The target was gluconolaconase, from bacteria, with the sequence: MAIDLSTNRVVKTIVLPPSVVLPTTYLNDVRFDLRQGAEGVAYITDSSNAGVGGIIVVDIASGRAIRRLSNHATTNPERGFTPVVDGAVLMNRPADGPATPVAIASDAIALSADGSLLYYGPLSGRTLHAVPTALLRDAAVSEEGLGRAVRNLGRKGASDGIAEDDNGRVFAGDYENNAIRVLDQGSWTTVVSDPRISWPDTLSIGTDGYLYFIANQLHRQPGFHGGRDLRRKPYELLRIKVGAGPVLLRSQ

The starting minibinder had the sequence: RYLLVLILRNSNGEEVLKIFPIDIDSDDDDEIEVTVSDDDGDKTFRLRPSGDGEVSVDPKTKVFLVLV

Computed backbone of the complex, before any changes:
Amino acid sequence: MAIDLSTNRVVKTIVLPPSVVLPTTYLNDVRFDLRQGAEGVAYITDSSNAGVGGIIVVDIASGRAIRRLSNHATTNPERGFTPVVDGAVLMNRPADGPATPVAIASDAIALSADGSLLYYGPLSGRTLHAVPTALLRDAAVSEEGLGRAVRNLGRKGASDGIAEDDNGRVFAGDYENNAIRVLDQGSWTTVVSDPRISWPDTLSIGTDGYLYFIANQLHRQPGFHGGRDLRRKPYELLRIKVGAGPVLLRSQ
Amino acid sequence: RYLLVLILRNSNGEEVLKIFPIDIDSDDDDEIEVTVSDDDGDKTFRLRPSGDGEVSVDPKTKVFLVLV
């Protein structure tokens, strides 16, 4: 199916100012709660590879944006993080120049089923963090106060993507261990581990009760192998039965 | 129901968020093709709608299809 937007009206265009978008910013992923404000709120992760992470909060109606948890311990790469994937330390390995550590900031993002928590973490880290969305949106809450509200939800594994189901379980990829992990009632367990789960990327829960993800072999890309692309196509689309639906935060 | 979300850099070098509501009445896992016209001309993106597919193929432009 082809969609041509040249004739469609853009519903919203929001210019993100330099106070929100830093020179090192990489706007990586977005989640919406359409029940907040007149036209909804967007939450965006900054997955900078220069070590400065953050969460960007955008009020859709006004176009106002604020940067929250900027350069915070939980939005930045975890200190001392050394990922091991398929038995090898993962390093940036350019065709020309020395290998350098992989240090990528906030990436994984999900909203809780009632929209009250934002789950997040850096690509270069193993811990799931959560923060109340009401405090994220409230510019009067200081960064120190916001930081005190961040919760440690335990060791999920190193994840590219996460997803919450409508029953409050949080699923996370584990790219170091070819696995999918789940937080259920305060405990992390492994749902599945299989060599075919070669870097699970975006996780999404369908209305059919399955968790879907692509194993995209990101650790085999040229930037990690001196310019050689070691990925083997086609990429696998995988699913596991979770018996629950997705989080949908929309106005009725 | 989906939001099509673009994060792009305009001709003035500013980061811009563009949001389009769209209805996709497909139960197929096939990719969809979206053409977006901006100040730099036409850009074509391929997206997967099944289970909240997100794809970015342009280093300066990211396109998301978000189930809402």

All structures and binding outcomes here were computed, and none was tested by experiment.

The first design made the changes L3D+I7V in the binder's first strand, where L3 lay against the target's F32 and I7 against the target's L27. Predicted binding was reduced, and the starting design was kept. The model could not place the variant reliably, so its contacts were unknown. Putting a carboxylate beside an aromatic ring was the likelier cause, since charged groups are costly to remove from water, but the two changes were not separated here.

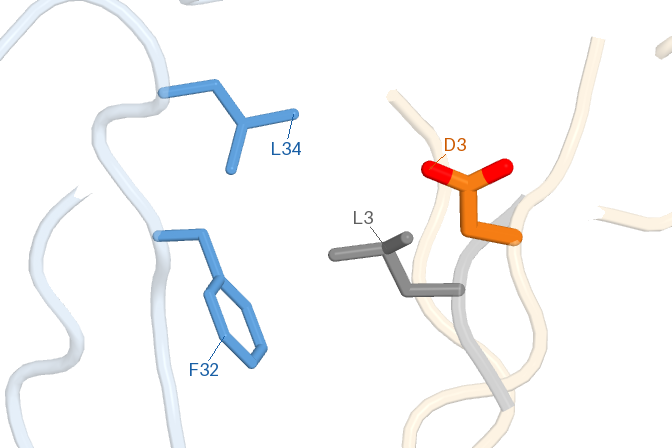
L3D near the target's F32 and L34, overlaid on the earlier design's pose, with the old side chain gray, the new one orange and target residues blue. Dashes in these pictures mark polar contacts in a single prediction; only those that persist from model to model count as bonds in the text.

The next design carried E15Q+D52N. In the binder's second strand, E15 formed a backbone hydrogen bond with the target's L16 and touched its V21, while the loop residue D52 only grazed the target's T202 and S204. The modelled interface improved, and both changes were carried forward. Q15 kept the backbone bond and nestled among the target's L16, V21 and L27, and N52 made a hydrogen bond to the target's S204 through the backbone. Each change replaced an acid with a neutral amide of similar shape. That probably suited the nonpolar surroundings of position 15 in particular, though either change could have supplied the gain.

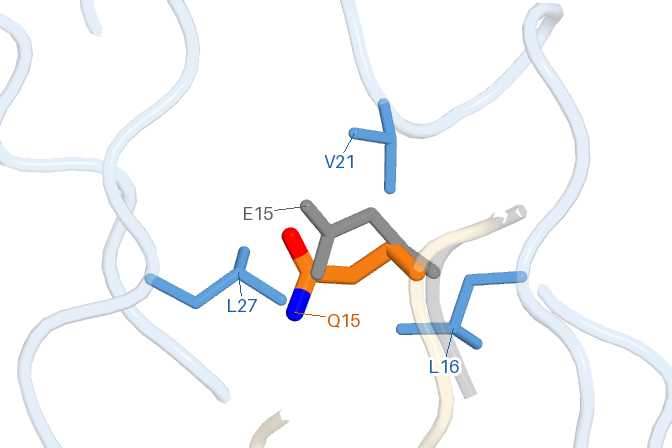
E15Q with the target's L16, V21 and L27.

G51A+F64L altered a binder loop and the sixth strand. G51 had a backbone hydrogen bond to the target's S204, and F64 covered the target's N28, D29 and V30. This design was more likely to bind, by the model, and became the best design so far. The methyl group of A51 met the target's Y212, while L64 stayed on the target's D29 and V30 but no longer reached N28. Alanine may have added a little nonpolar contact and steadied the loop, or leucine may have fitted more easily than the bulky ring.

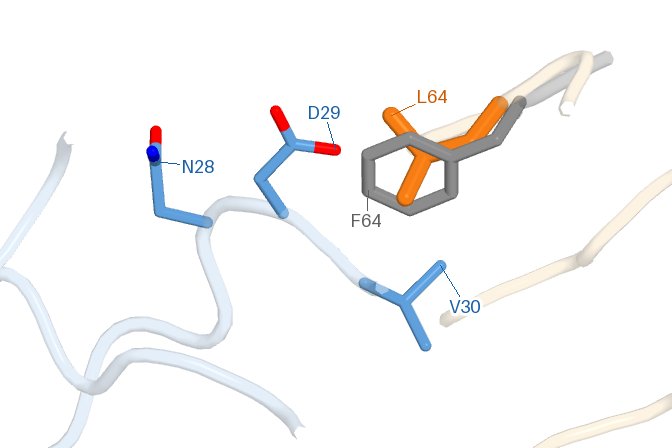
F64L with the target's N28, D29 and V30.

L17V was then made alone. In the binder's second strand, L17 paired through its backbone with the target's I14, and its side chain touched the target's L16 and I44. Predicted binding fell sharply, and the change was discarded. No dependable arrangement of the complex emerged. Valine is hydrophobic and generally comfortable in strands, but it is shorter than leucine and branches next to the backbone. The site therefore seemed to need leucine's reach and shape as well as its nonpolar character.

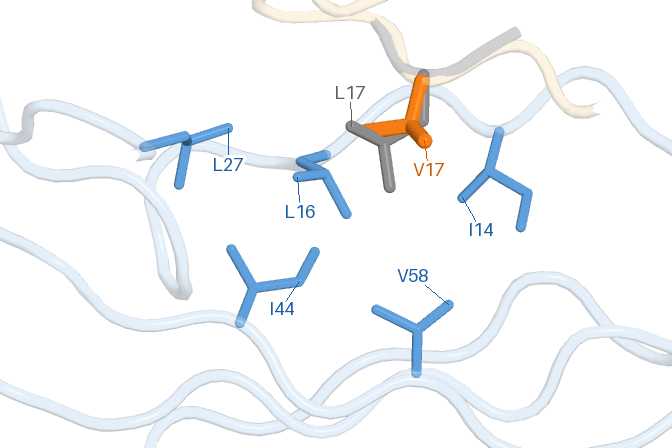
L17V with the target's I14, L16, L27, I44 and V58.

In E14S+N52Y, the binder residues replaced were E14, which rested on the target's V15, and N52, with its backbone hydrogen bond to the target's S204. The modelled interface deteriorated, so neither change was kept. S14 only brushed the target's V15 and L16, and Y52 leaned against its S204 without the hydrogen bond. Elsewhere some contacts formed, but the binder's T35 lost its backbone pairing with the target's L5. Serine may have been too short to replace the carbon stem of glutamate, or tyrosine too bulky for the loop.

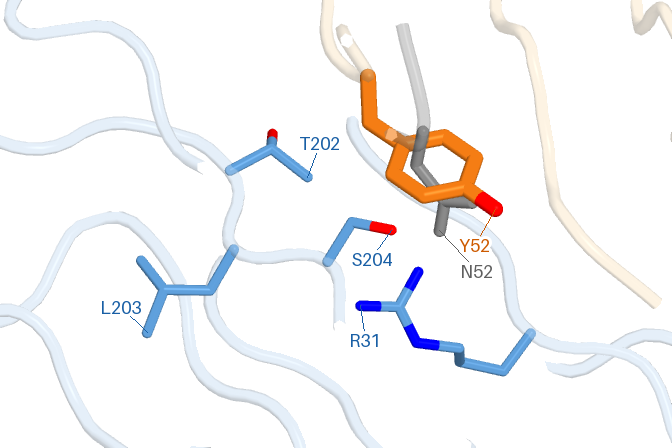
N52Y with the target's R31, T202, L203 and S204.

L17Q+I32A changed the binder's second and third strands. L17 still sat against the target's L16 and I44, and I32 against the target's M1 and I3. The design was predicted to bind far worse and was set aside. The model found no convincing way to seat it on the target. Glutamine has ample length but brings a polar amide into a hydrophobic site, so the result agreed with the preference for leucine suggested by L17V. Trimming I32 also removed nonpolar surface and could have shared the blame.

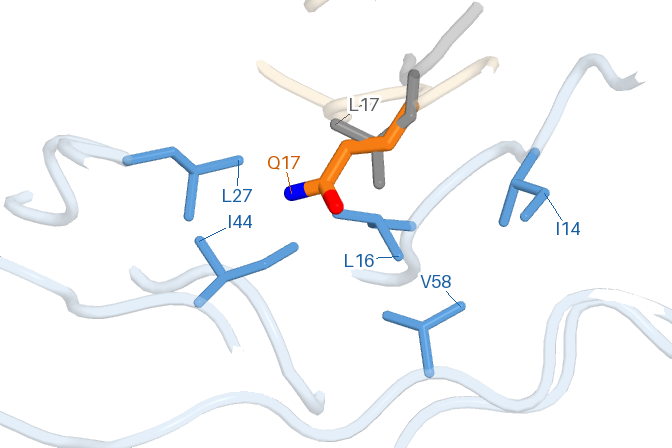
L17Q overlaid on the earlier design's pose, with the target's I14, L16, L27, I44 and V58.

L67K came next, near the end of the binder's sixth strand, where leucine touched the target's P246 and L248. Predicted binding was improved, and this became the best design so far. K67 held on to both neighbors. Meanwhile the binder's S50 gained a backbone hydrogen bond to the target's S204, K62 gained a hydrogen bond to the target's Y26, and A51 shifted from the target's Y212 to I214. Lysine probably suited the position because its carbon chain can provide nonpolar contact while its charged tip reaches water or polar groups.

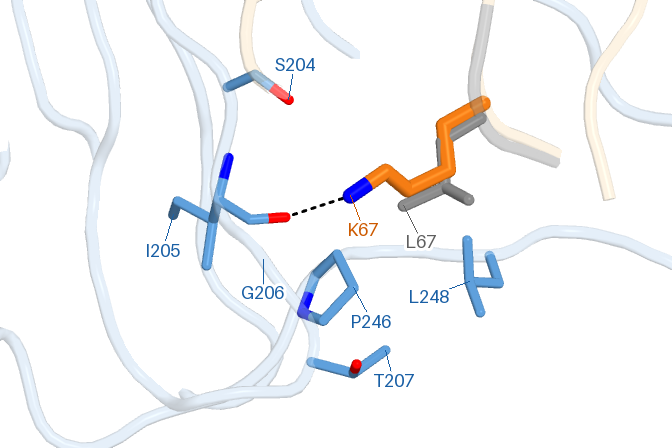
L67K with the target's S204, I205, G206, T207, P246 and L248.

I7V was then tried by itself, shortening the binder side chain that lay against the target's L27. Predicted binding was essentially unchanged, and I7 was retained. Valine reached the same target leucine, with some rearrangement of contacts along the binder's second strand. The extra carbon of isoleucine apparently mattered little. This also pointed to L3D as the harmful part of the first design, although the surrounding sequence had changed since then.

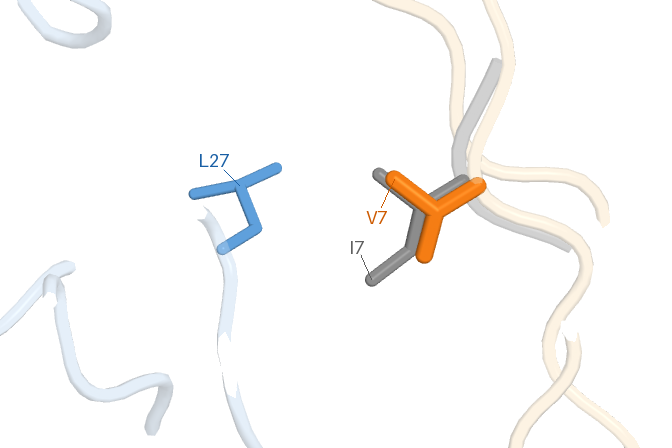
I7V with the target's L27.

V66A trimmed a residue in the binder's sixth strand that faced the target's F32. The modelled interface was about as good as before, and V66 stayed. A66 touched both V30 and F32 of the target. Other contacts were traded, with the binder's I19 moving from the target's F32 to I60, and E54 replacing K62 as the binder's hydrogen-bond partner for the target's Y26. A small nonpolar side chain seemed sufficient at position 66.

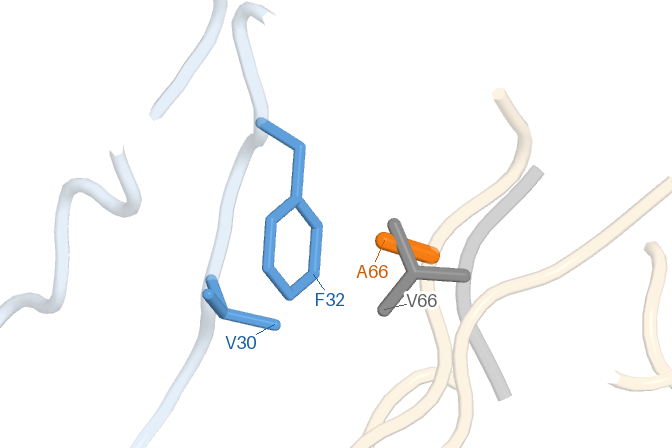
V66A with the target's V30 and F32.

The following design combined I19N+L64I. The binder's I19 paired through its backbone with the target's K12 and touched its F32, while L64 lay over the target's D29 and V30. This variant was much less likely to bind, by the model, and was dropped. Its position on the target was too uncertain for contacts to be read. Asparagine is polar and tends to favor strands less than isoleucine does, so it may have disturbed both the side-chain contact and the pairing. The shifted branch point at position 64 could also have contributed.

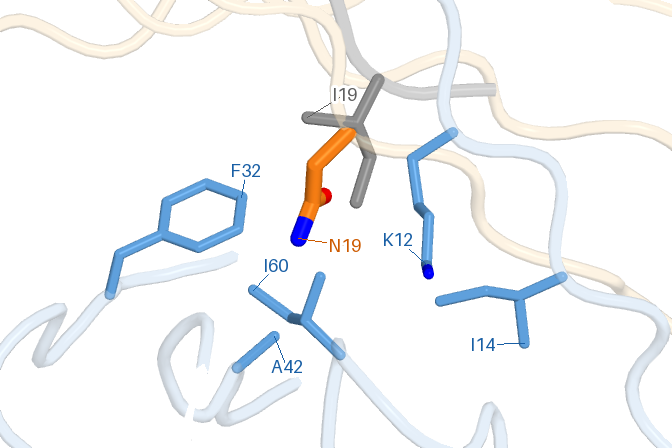
I19N overlaid on the earlier design's pose, with the target's K12, I14, F32, A42 and I60.

S50A removed a hydroxyl group from a binder loop residue that touched the target's Y212 and had a backbone hydrogen bond to its S204. The design was predicted to bind better, and the change was carried forward. A50 made the same contacts as serine, so the contacts alone did not explain the gain. Possibly a methyl group was easier to bury against the aromatic ring than a hydroxyl, which has to give up its bonds to water.

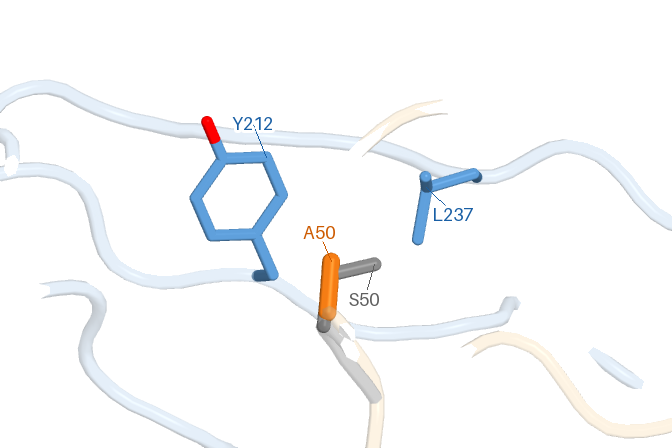
S50A with the target's Y212 and L237.

F20Y+K60D joined a change in the binder's second strand, where F20 touched the target's L5 and V11, to one in a loop, where K60 had no lasting contact with the target. The modelled interface improved, making this the best design so far. Y20 kept only the contact with the target's L5, and D60 remained away from the target. The binder's T35 now met the target's D4, A51 touched its Y212 again and S56 made a hydrogen bond to its Y26, while I19 left its F32. Neither new side chain offered a direct explanation, and the benefit may have come from a small adjustment of the whole binder.

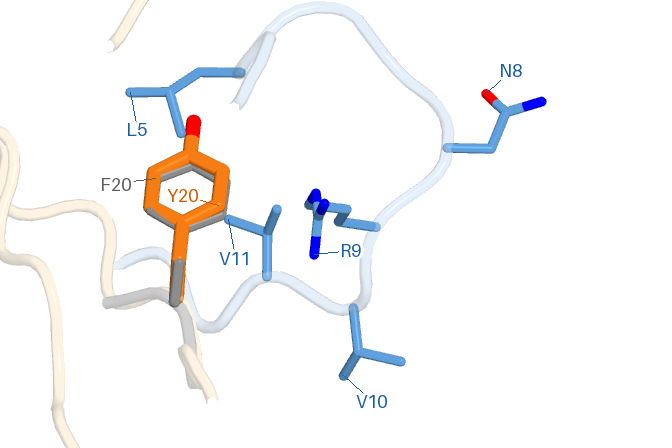
F20Y with the target's L5, N8, R9, V10 and V11.

I19D was made at a point when the only steady contact of the binder's I19 was its backbone pairing with the target's K12. Predicted binding was greatly reduced, and isoleucine was kept. The model could no longer settle on a bound arrangement. Aspartate, like the asparagine tried earlier, is polar and a poor strand former, and it would also have brought a charge near the target's I14, F32 and I60. A side chain with little direct contact may still be needed to support its strand and shield backbone hydrogen bonds from water.

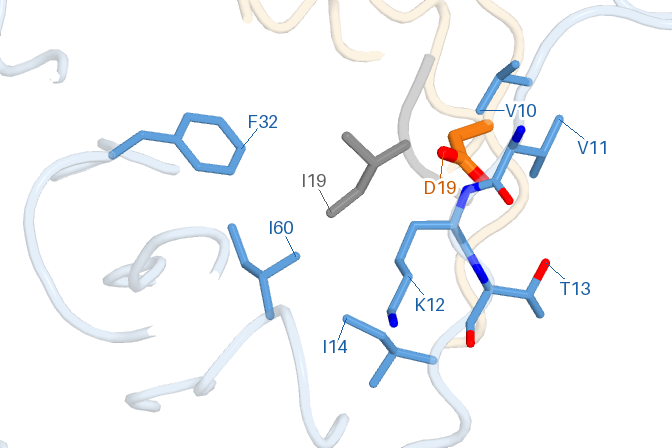
I19D overlaid on the earlier design's pose, with the target's V10, V11, K12, T13, I14, F32 and I60.

I22L exchanged isomers in the binder's second strand, where I22 touched the target's I3. The design was less likely to bind, by the model, and was not pursued. L22 still met the target's I3. Several contacts appeared elsewhere, while the binder's T35 lost the target's D4 and R48 lost its I214. These exchanges gave no clear cause, though isoleucine's branching next to the backbone may have supported the strand better.

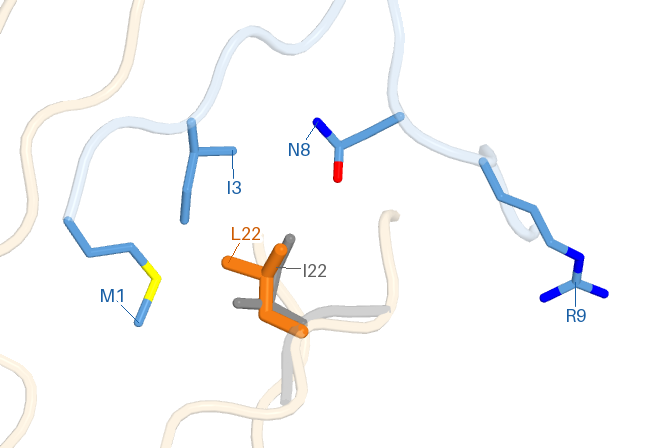
I22L with the target's M1, I3, N8 and R9.

E33M+V66L involved the binder's E33, which paired through its third-strand backbone with the target's M1 and I3, and V66, which faced the target's F32. The modelled interface deteriorated severely, and both changes were rejected. M33 preserved the pairing and added contact with the target's A2, and L66 touched the target's V30 as well as F32. However, the binder's L4, I22 and T35 lost their contacts with the target's L5, I3 and D4, respectively. Leucine may have crowded a site where alanine had sufficed, or methionine may have disturbed the fit of the target's N-terminal strand. Added hydrophobic contact at the changed positions did not make a better design.

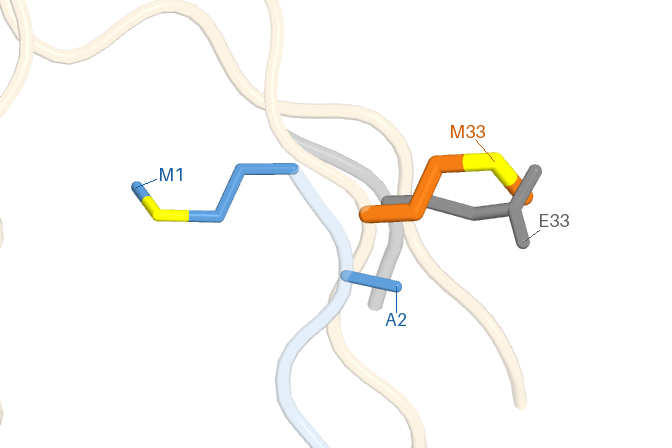
E33M with the target's M1 and A2.

The best design overall was the one produced by F20Y+K60D. It had a confidently modelled interface and was predicted to bind far better than the start. It carried E15Q+F20Y+S50A+G51A+D52N+K60D+F64L+L67K, giving the sequence: RYLLVLILRNSNGEQVLKIYPIDIDSDDDDEIEVTVSDDDGDKTFRLRPAANGEVSVDPDTKVLLVKV

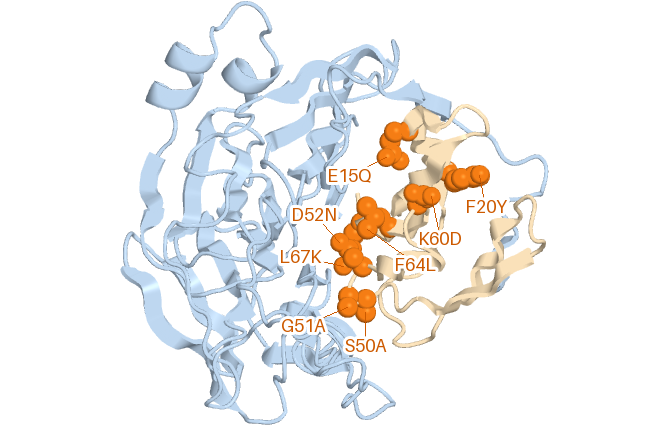
The final complex, with the target pale blue, the binder pale orange and the side chains that differ from the start shown as orange spheres.

For this target, the predictions favored a binder that paired strands with it in two places: binder positions 15, 17 and 19 along the target's L16, I14 and K12, and positions 33 and 35 along the target's M1, I3 and L5. The clearest side-chain needs were leucine at binder position 17 and a nonpolar strand former such as isoleucine at 19, with isoleucine also preferred to leucine at 22. Around the target's F32, the best design placed the hydrophobic binder residues L3, V5, V66 and V68. Modest trimming was tolerated at binder positions 7 and 66.

The modelled gains came from fairly small adjustments around that core. Alanine at binder position 50, beside the target's Y212, and lysine at 67, which touched the target's L248 and finally made a hydrogen bond to its S204, each helped alone. Neutral amides at 15 and 52, A51 with L64, and Y20 with D60 were favored only as pairs. The predictions argued against valine at 17, aspartate at 19 and probably aspartate at 3. On the weaker evidence of paired changes, they also discouraged polar amides at 17 and 19, shortening positions 14 or 32, methionine at 33, isoleucine at 64 and added bulk at 52 or 66.